Researcher: The target is UniProt O46895, a ribosomal protein of the L4 family, with this sequence: MGSNKIKNLVQYEIQDFVSLNKMDTKSHDSLNLNVSKKSRYLLHRVLTNQLINNRSGNACTKTRSEVEGGGKKPWKQKGTGNARAGSSNSPLWKGGGVTFGPKPRTFSNKTNKKERLLALTTALYLKSNNTKVINLDNLDFTNLKTRDLVIKCSNLIENYKKDQKILFVAEPTASGLWRYVKNISNVDLIYTTGLDLKKILQAHHIIFTCKALNDVKEVFNEQ

The starting binder is an antibody Fv: VH: EVQLVESGGGLVKPGGSLRLSCAASGFTFDDYYMHWVRQAPGKGLEWVGEIYPSSGYTDYNEKFKSRFTISLDNSKNTLYLQMGSLRAEDTAVYYCARESFTIYDWGPGYYFDSWGQGTTVTVSS VL: DIVMTQSPDSLAVSLGERATISCKASQSVDYSGSSYMNWYQQKPGQPPKLLIYDASNRATGIPARFSGSGSGTDFTLTISSLEPEDFATYYCQQSSNWPYTFGQGTKLEIK

Predicted starting complex, target first:
């Protein structure tokens, strides 16, 4: 098989979240994203493993090979990100999660980290037209209300609908944003130290802070 | 209700060009891989290529890659197939099709769950 | 490219009888333990209609008389008791690797 990855430069327009005008002379920033040629299959596999691990409890990890040992396509149901398998060896069938404590690290854990990272960069590429970058430097949190945040989101996102999920990706030090996001049912926040494939895939719109974008450049450059 | 309506087919001479359109409605256009599939008279089905509207990613059957281009207009929910250097063997009904995969609803398999009625291209002297 | 070969090219069967169509892939269409083989029905003047996905799963609204089986390179579509509306052309299609490819078709006719 030729290259299993394609490196893609994705450019983002930077918007000032306060004014939502393009008043800065710097109008763009970018990510180099490795994208799997079999993106659909990769994302499906990695997401399934994440969902199984979440059901198994906080400390328990099954290896990806144990989950994949069933050899079946698990997603036959519409309306969920973790569709039920139409085969006899569904990962969700195997074990129910209750048998699990922490497993020792193995060589497969290192392979799974590379696979998970490729899934994250692939997912971000597939959502690139629905991803925005904002500058928060001028935001005054002391005068900001939840209603104002909703209005700013509706102005930032073309054809915004309240039933669409918005995911903010912020640097770990951006705790001021959480105070406002927590009160909005269709808005979620993750930090660059805890990138989450499920939340990225479920989001209809992704909003990076400028600092968060710089953080993920470091994370993704370790590829 | 999902609807895919192709248009732009017609008679064209060898070496000519034609642009096909596929108007999509009843679903969120950005969420699905969209495909072109063709069928020559009395023959089977042949995959032409795909596009993912949310990123602009395209991939093609290598047989067509130098002559055919898939594009879209998100504001009109419309998929296009630009065909150049047409040959007699390009005579076919051209379908647009939606793939079942969506990045928001991680579902089963990768199959064409919706098809348009097709538009006919005839390449003849 | 994965070449999909159906047999037979045409099949004449009486109403109420069983029809069996095979599809062979030039290489395995299995990926991560799933078989990426789909079946479509096509009537004259109409686009294809999905019957079976991932080798054995019936699409929504498809009657139970349609079933699929197989893995790897060898797949079978079975119609257990033919109805008048089942006389059509049937195509297998793989979605395990690019380009996606279809079988040449099997025409099912009334005997």
């Amino acid at each position: 098989m030729g290259s299993n990855k394609i490196k893609n430069l994705v450019q983002y327009e930077i918007q000032d979240f306060v004014s939502l005008n393009k008043m800065d002379t710097k109008s763009h920033d970018s990510l180099n994203l490795n994208v799997s040629k079999k993106s659909r299959y990769l994302l499906h596999r990695v997401l399934t493993n994440q969902l199984i691990n979440n059901r198994s409890g906080n400390a328990c990890t099954k290896t990806r090979s144990e989950v994949e040992g069933g050899g079946k396509k698990p997603w036959k149901q519409k309306g969920t990100g973790n569709a039920r398998a139409g085969s006899s060896n569904s990962p969700l069938w195997k074990g129910g999660g209750v048998t699990f404590g922490p497993k020792p690290r193995t060589f497969s854990n290192k392979t799974n980290k590379k696979e998970r990272l490729l899934a994250l960069t692939t997912a971000l590429y597939l959502k690139s037209n629905n991803t925005k970058v904002i500058n928060l430097d001028n935001l005054d949190f002391t005068n900001l209300k939840t209603r104002d945040l909703v209005i700013k989101c509706s102005n930032l996102i073309e054809n915004y609908k309240k039933d669409q999920k918005i995911l903010f990706v912020a640097e770990p030090t951006a705790s001021g944003l959480w105070r406002y996001v927590k009160n909005i049912s269709n808005v979620d926040l993750i930090y660059t130290t805890g990138l989450d494939l499920k939340k990225i895939l479920q989001a209809h719109h992704i909003i990076f802070t400028c600092k968060a974008l710089n953080d993920v450049k470091e994370v993704f450059n370790e590829q | 209700e999902v609807q895919l309506v192709e248009s732009g087919g017609g008679l064209v001479k060898p070496g000519g060009s034609l642009r096909l359109s596929c108007a999509a409605s009843g679903f969120t256009f950005d969420d699905y891989y969209m495909h072109w599939v063709r069928q020559a008279p009395g023959k089977g089905l042949e995959w032409v290529g795909e596009i993912y509207p949310s990123s602009g990613y395209t991939d093609y059957n290598e047989k067509f890659k130098s002559r055919f281009t898939i594009s879209l207009d998100n504001s009109k929910n419309t998929l296009y197939l630009q065909m150049g250097s047409l040959r007699a063997e390009d005579t076919a009904v051209y379908y647009c099709a939606r793939e079942s995969f969506t990045i928001y609803d991680w579902g089963p398999g990768y199959y064409f769950d919706s098809w348009g009625q097709g538009t006919t291209v005839t390449v003849s002297s | 490219d994965i070449v999909m070969t159906q047999s037979p090219d045409s099949l004449a069967v009486s109403l109420g009888e069983r029809a069996t169509i095979s599809c062979k892939a030039s290489q395995s269409v299995d990926y991560s333990g799933s078989s990426y083989m789909n079946w479509y029905q096509q009537k004259p003047g109409q686009p294809p209609k999905l019957l079976i996905y991932d080798a054995s799963n019936r699409a929504t609204g498809i009657p139970a008389r349609f079933s699929g089986s197989g893995s790897g390179t060898d797949f079978t579509l079975t119609i257990s008791s033919l109805e008048p509306e089942d006389f059509a052309t049937y195509y297998c299609q793989q979605s395990s690797n690019w380009p996606y490819t279809f079988g040449q078709g099997t025409k099912l006719e009334i005997k």

What is its site like?

Modeller: It spans helices and neighbouring strands and loops, mixing basic side chains with hydrophobic ones. All structures and binding effects here are computed, so experiments could disagree. HC and LC mark the binder's heavy and light chains, each numbered sequentially; residues without either label belong to the target.

Researcher: What happens to binding with HC Tyr33→Trp, in CDR-H1?

Modeller: It is predicted to weaken. HC Tyr33 hydrogen-bonds to target Ser39 and rests against Arg40. Tryptophan is bulkier and lacks the hydroxyl, which may spoil that fit, but this candidate has no reliable structure to show it. The starting design remains the reference, meaning the best so far.

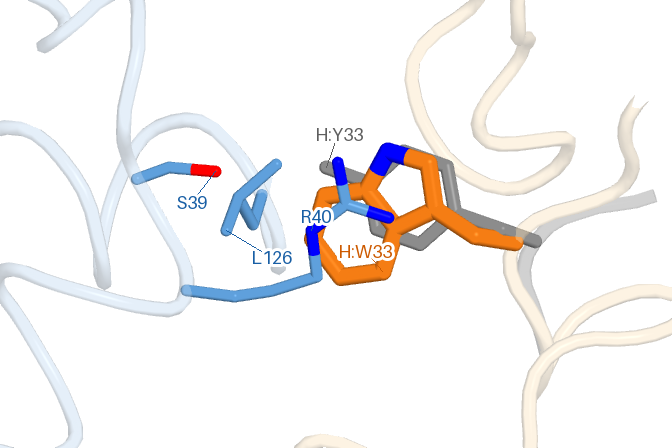
HC Tyr33→Trp, with the old side chain in gray, the new in orange, and target Ser39, Arg40 and Leu126 in blue. Throughout, dashed lines are the polar contacts of just the one model drawn; the text follows the consensus of the predictions, so the two can differ.

Researcher: Is HC Ile103→Gln, in CDR-H3, a neutral mutation?

Modeller: No, it is predicted to be very detrimental, so it is dropped. HC Ile103 lies against target Leu126, Lys127 and Leu201. The glutamine's placement is uncertain, but a polar amide probably suits these leucines and the lysine's hydrocarbon stem poorly.

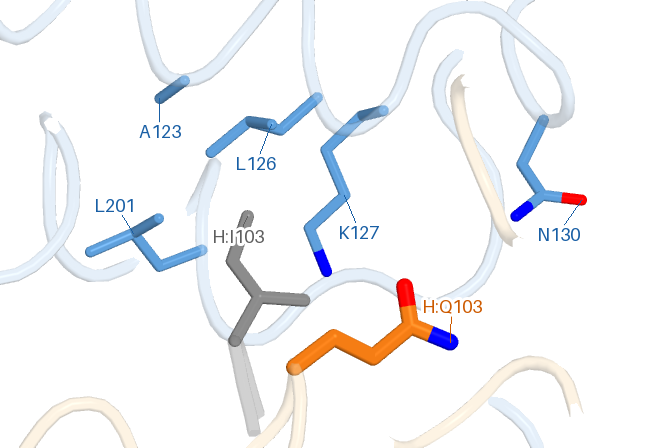
HC Ile103→Gln beside target Leu126, Lys127 and Leu201.

Researcher: Should HC Ile103→Leu bind worse than the reference?

Modeller: No, it is expected to bind better, and it becomes the reference. Leucine keeps the contacts with target Leu126 and Lys127, though not Leu201 in this model. The contacts alone don't explain the gain; perhaps branching farther from the backbone lets an equally hydrophobic side chain settle more comfortably.

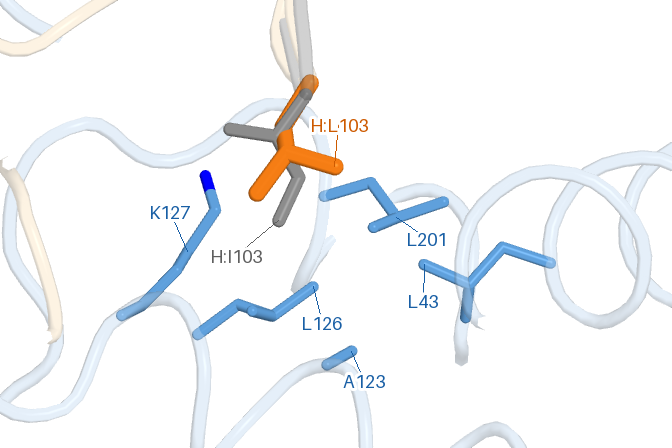
HC Ile103→Leu among target Leu43, Leu126, Lys127 and Leu201.

Researcher: I'm worried LC Asn97→Phe, in CDR-L3, might wreck binding. Should I be?

Modeller: No, predicted binding is about the same, and the reference stands. LC Asn97 hydrogen-bonds to target Lys38, which phenylalanine only grazes. The binder shifts, and HC Glu50 gains a salt bridge to Lys38 while HC Ser54 loses its hydrogen bond to Asn130. The gains and losses may cancel.

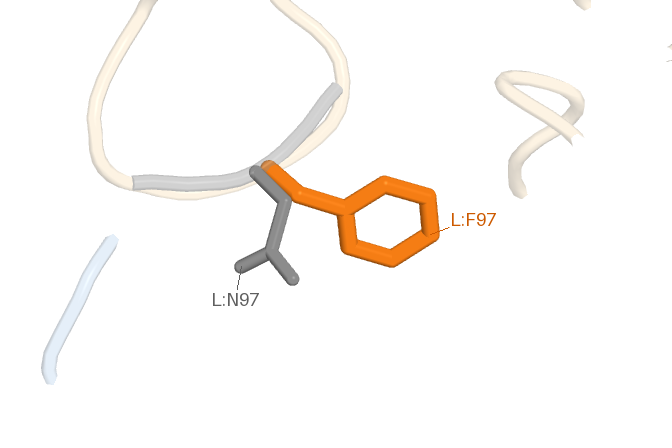
LC Asn97→Phe, with the old binder laid onto the new pose and no target residue near enough to draw.

Researcher: With HC Leu103→Ser, does the binder become less sticky?

Modeller: Yes, far less sticky in the prediction, so leucine stays. No dependable pose emerges, but serine is small and polar, and probably cannot replace leucine's packing against target Leu126 and Lys127. Together with glutamine, it suggests that this position needs a nonpolar side chain.

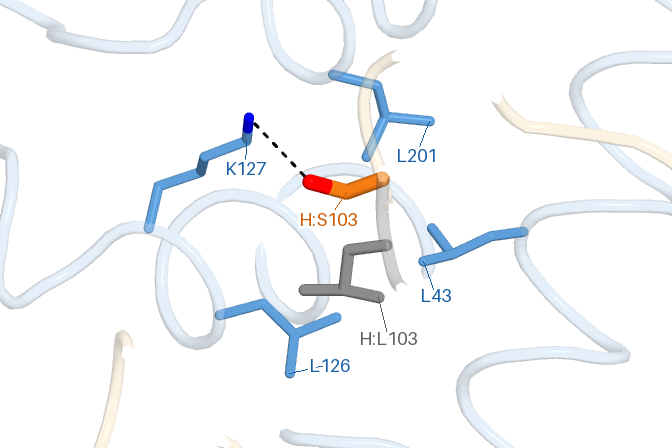
HC Leu103→Ser with target Leu43, Leu126, Lys127 and Leu201.

Researcher: Is LC Asn97→Asp an upgrade?

Modeller: Yes, a slight predicted upgrade, and it joins HC Leu103 in the reference. The hydrogen bond to target Lys38 becomes a salt bridge. Aspartate adds a complementary charge with almost no change in shape. Since phenylalanine is tolerated too, this position probably makes only a modest contribution.

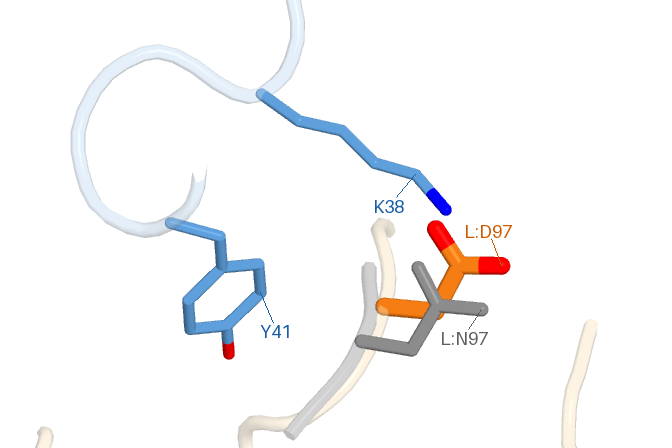
LC Asn97→Asp beside target Lys38 and Tyr41.

Researcher: What happens if we go with HC Tyr57→Asn, in CDR-H2?

Modeller: Modelled binding gets weaker, so the reference is unchanged. The tyrosine ring covers target Val35 and Tyr125, whereas asparagine reaches only Tyr125. The binder also moves, losing CDR-H2 hydrogen bonds to Asn129 and Asn130. A new salt bridge from HC Asp105 to target Lys73 apparently fails to compensate.

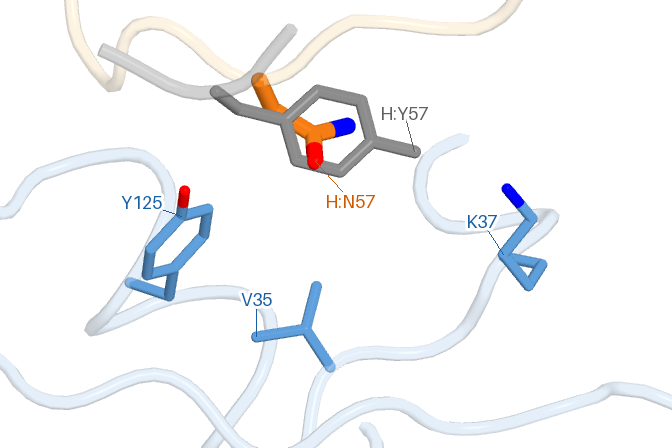
HC Tyr57→Asn near target Val35, Lys37 and Tyr125.

Researcher: Is going back with HC Leu103→Ile neutral for binding?

Modeller: No, it is computed to be strongly detrimental, and leucine is retained. Here leucine touches target Leu126, Lys127 and Leu201, while isoleucine misses Leu201. CDR-H2 hydrogen bonds to Asn129 and Asn130 also disappear, although HC Tyr104 and LC Tyr31 gain contacts. Both comparisons of these isomers favor leucine, yet the Leu201 contact switches between them, so it cannot by itself explain the preference.

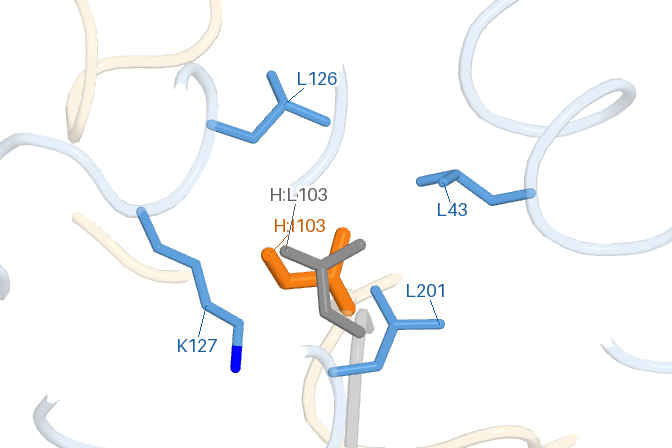
HC Leu103→Ile among target Leu43, Leu126, Lys127 and Leu201.

Researcher: Should the LC Ser95→Ile candidate bind worse than the reference?

Modeller: No, it is predicted to bind about equally, and it is not carried forward. This CDR-L3 residue hydrogen-bonds to target Tyr41 through its backbone, as isoleucine still does, which may explain the tolerance. The pose adjusts, with LC Trp98 gaining contact with Lys37 and HC Tyr110 losing contact with Arg40.

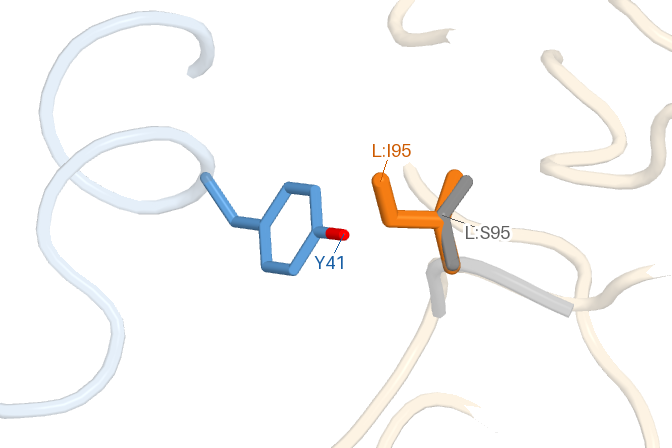
LC Ser95→Ile next to target Tyr41.

Researcher: Should I worry that HC Tyr57→Trp might ruin binding?

Modeller: No, it is predicted to enhance binding, and this candidate becomes the reference. Tryptophan keeps the contacts with target Val35 and Tyr125 and extends to Ile6 and Lys37. Asparagine, tyrosine and tryptophan rank in order of size, suggesting that this largely nonpolar patch rewards broad coverage.

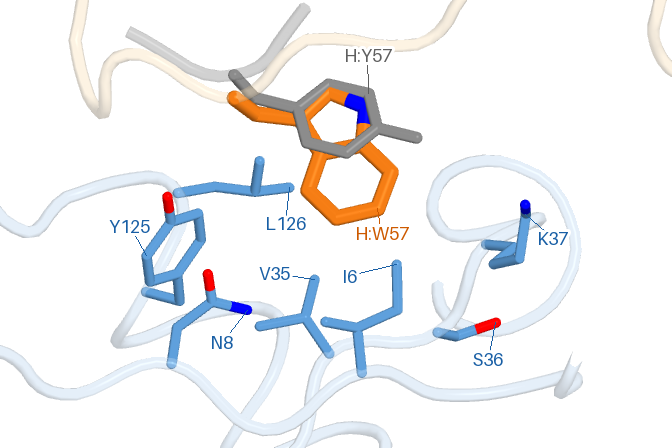
HC Tyr57→Trp with target Ile6, Val35, Lys37 and Tyr125.

Researcher: Does HC Asp31→Thr, in CDR-H1, make the binder less sticky?

Modeller: Yes, less sticky as modelled, so aspartate stays. It has no persistent target contact, and threonine merely brushes target His204. Elsewhere, new hydrogen bonds form, but LC Tyr31 loses its hold on Tyr41 and HC Ser54 its bond to Asn130. Removing a negative charge near a basic target may matter, though the local contacts don't establish a cause.

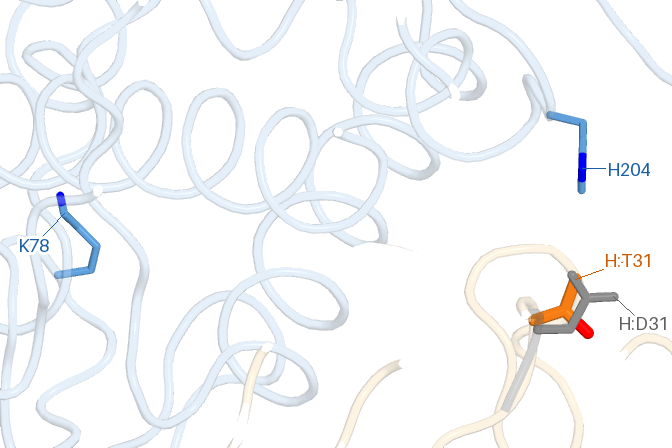
HC Asp31→Thr near target Lys78 and His204.

Researcher: Is HC Ser54→Ile, in CDR-H2, an upgrade?

Modeller: No, it is a large predicted downgrade and is discarded. Serine hydrogen-bonds to target Asn130 through its hydroxyl and to Asn129 through its backbone. Isoleucine leans on Lys127 and Asn129 and keeps some bonding to the latter, but loses the backbone-to-backbone link and the Asn130 bond. Neighbouring HC Pro53 also lets go of Asn129. A bulky, branched residue probably disrupts this close polar fit.

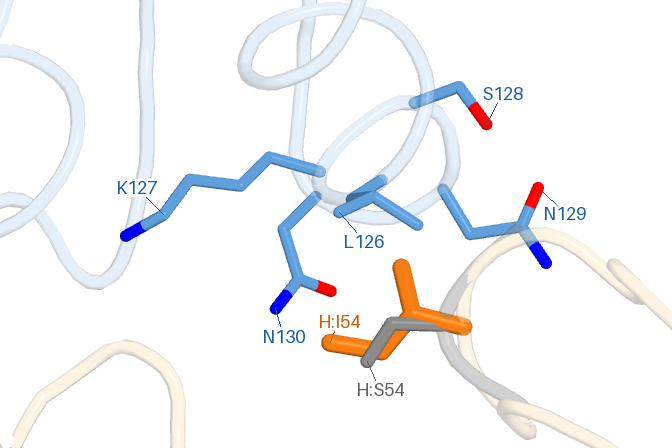
HC Ser54→Ile beside target Lys127, Asn129 and Asn130.

Researcher: What does HC Asp59→Glu do to binding?

Modeller: It weakens it in the prediction, leaving the reference in place. Either acid at this CDR-H2 position only skims target Lys37, so the direct contact explains little. Farther away, HC Ser54 loses its bond to Asn130 and LC Trp98 its packing against Lys38, while contacts around Arg40 and Tyr41 rearrange. Keeping the charge does not guarantee a neutral mutation.

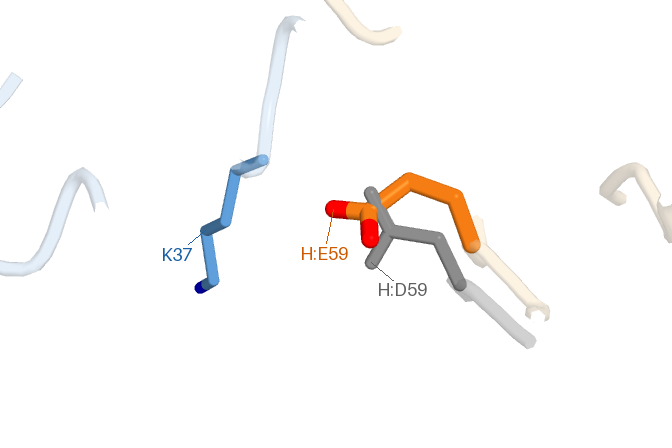
HC Asp59→Glu next to target Lys37.

Researcher: Is HC Tyr110→Ile, in CDR-H3, neutral as far as binding goes?

Modeller: Yes, roughly neutral by prediction, so the reference keeps tyrosine. The ring sits against target Arg40 and Tyr41, while isoleucine meets Arg40 and His44. The binder repositions, losing the salt bridge from HC Glu50 to Arg40 and backbone bonds to Asn129, but gaining contacts with Leu126. Similar predicted binding can thus conceal a different arrangement.

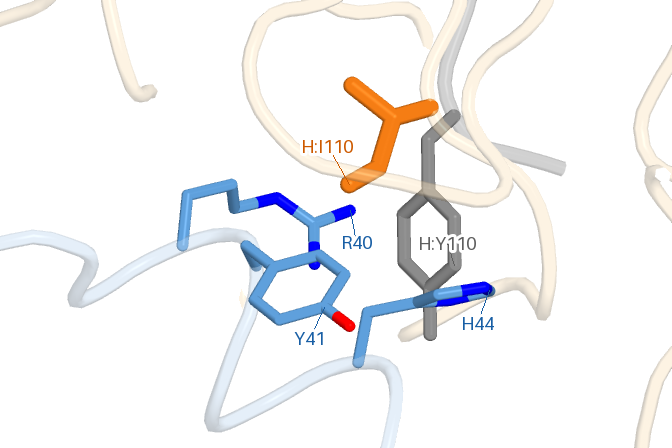
HC Tyr110→Ile with target Arg40, Tyr41 and His44, the old binder laid onto the new pose.

Researcher: Which design is best overall?

Modeller: The one carrying HC Ile103→Leu, LC Asn97→Asp and HC Tyr57→Trp: VH: EVQLVESGGGLVKPGGSLRLSCAASGFTFDDYYMHWVRQAPGKGLEWVGEIYPSSGWTDYNEKFKSRFTISLDNSKNTLYLQMGSLRAEDTAVYYCARESFTLYDWGPGYYFDSWGQGTTVTVSS VL: DIVMTQSPDSLAVSLGERATISCKASQSVDYSGSSYMNWYQQKPGQPPKLLIYDASNRATGIPARFSGSGSGTDFTLTISSLEPEDFATYYCQQSSDWPYTFGQGTKLEIK

It is predicted to bind far better than the start, with moderate confidence in the modelled interface.

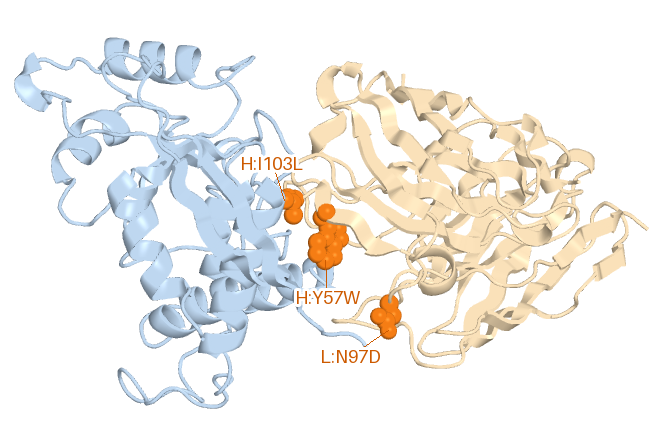
The whole final complex, with the target pale blue, the binder pale orange and side chains that differ from the start as orange spheres.

Researcher: So what does this target want from a binder?

Modeller: The predictions favor well-shaped hydrophobic packing: leucine at HC 103 against target Leu126, Lys127 and Leu201, and tryptophan at HC 57 across Ile6, Val35, Lys37 and Tyr125. They also favor a small hydrogen-bonding serine at HC 54 beside Asn129 and Asn130 and, slightly, aspartate at LC 97 opposite Lys38.

In the final model, target Arg40 pairs with HC Glu50 and HC Glu99 amid aromatic rings, including HC Tyr33. LC Tyr31 and LC Trp98 contact Tyr41, and HC Trp106 covers the patch around Leu43 and Leu47. Of these, only HC Tyr33 is varied, so the others' importance is inferred from structure.

The predictions argue against polar residues or isoleucine at HC 103, a small side chain at HC 57, and extra bulk at HC 33 or HC 54. They also favor keeping HC Asp31 and HC Asp59, despite their scant contacts. LC 95 and HC 110 each tolerate isoleucine, with no predicted gain.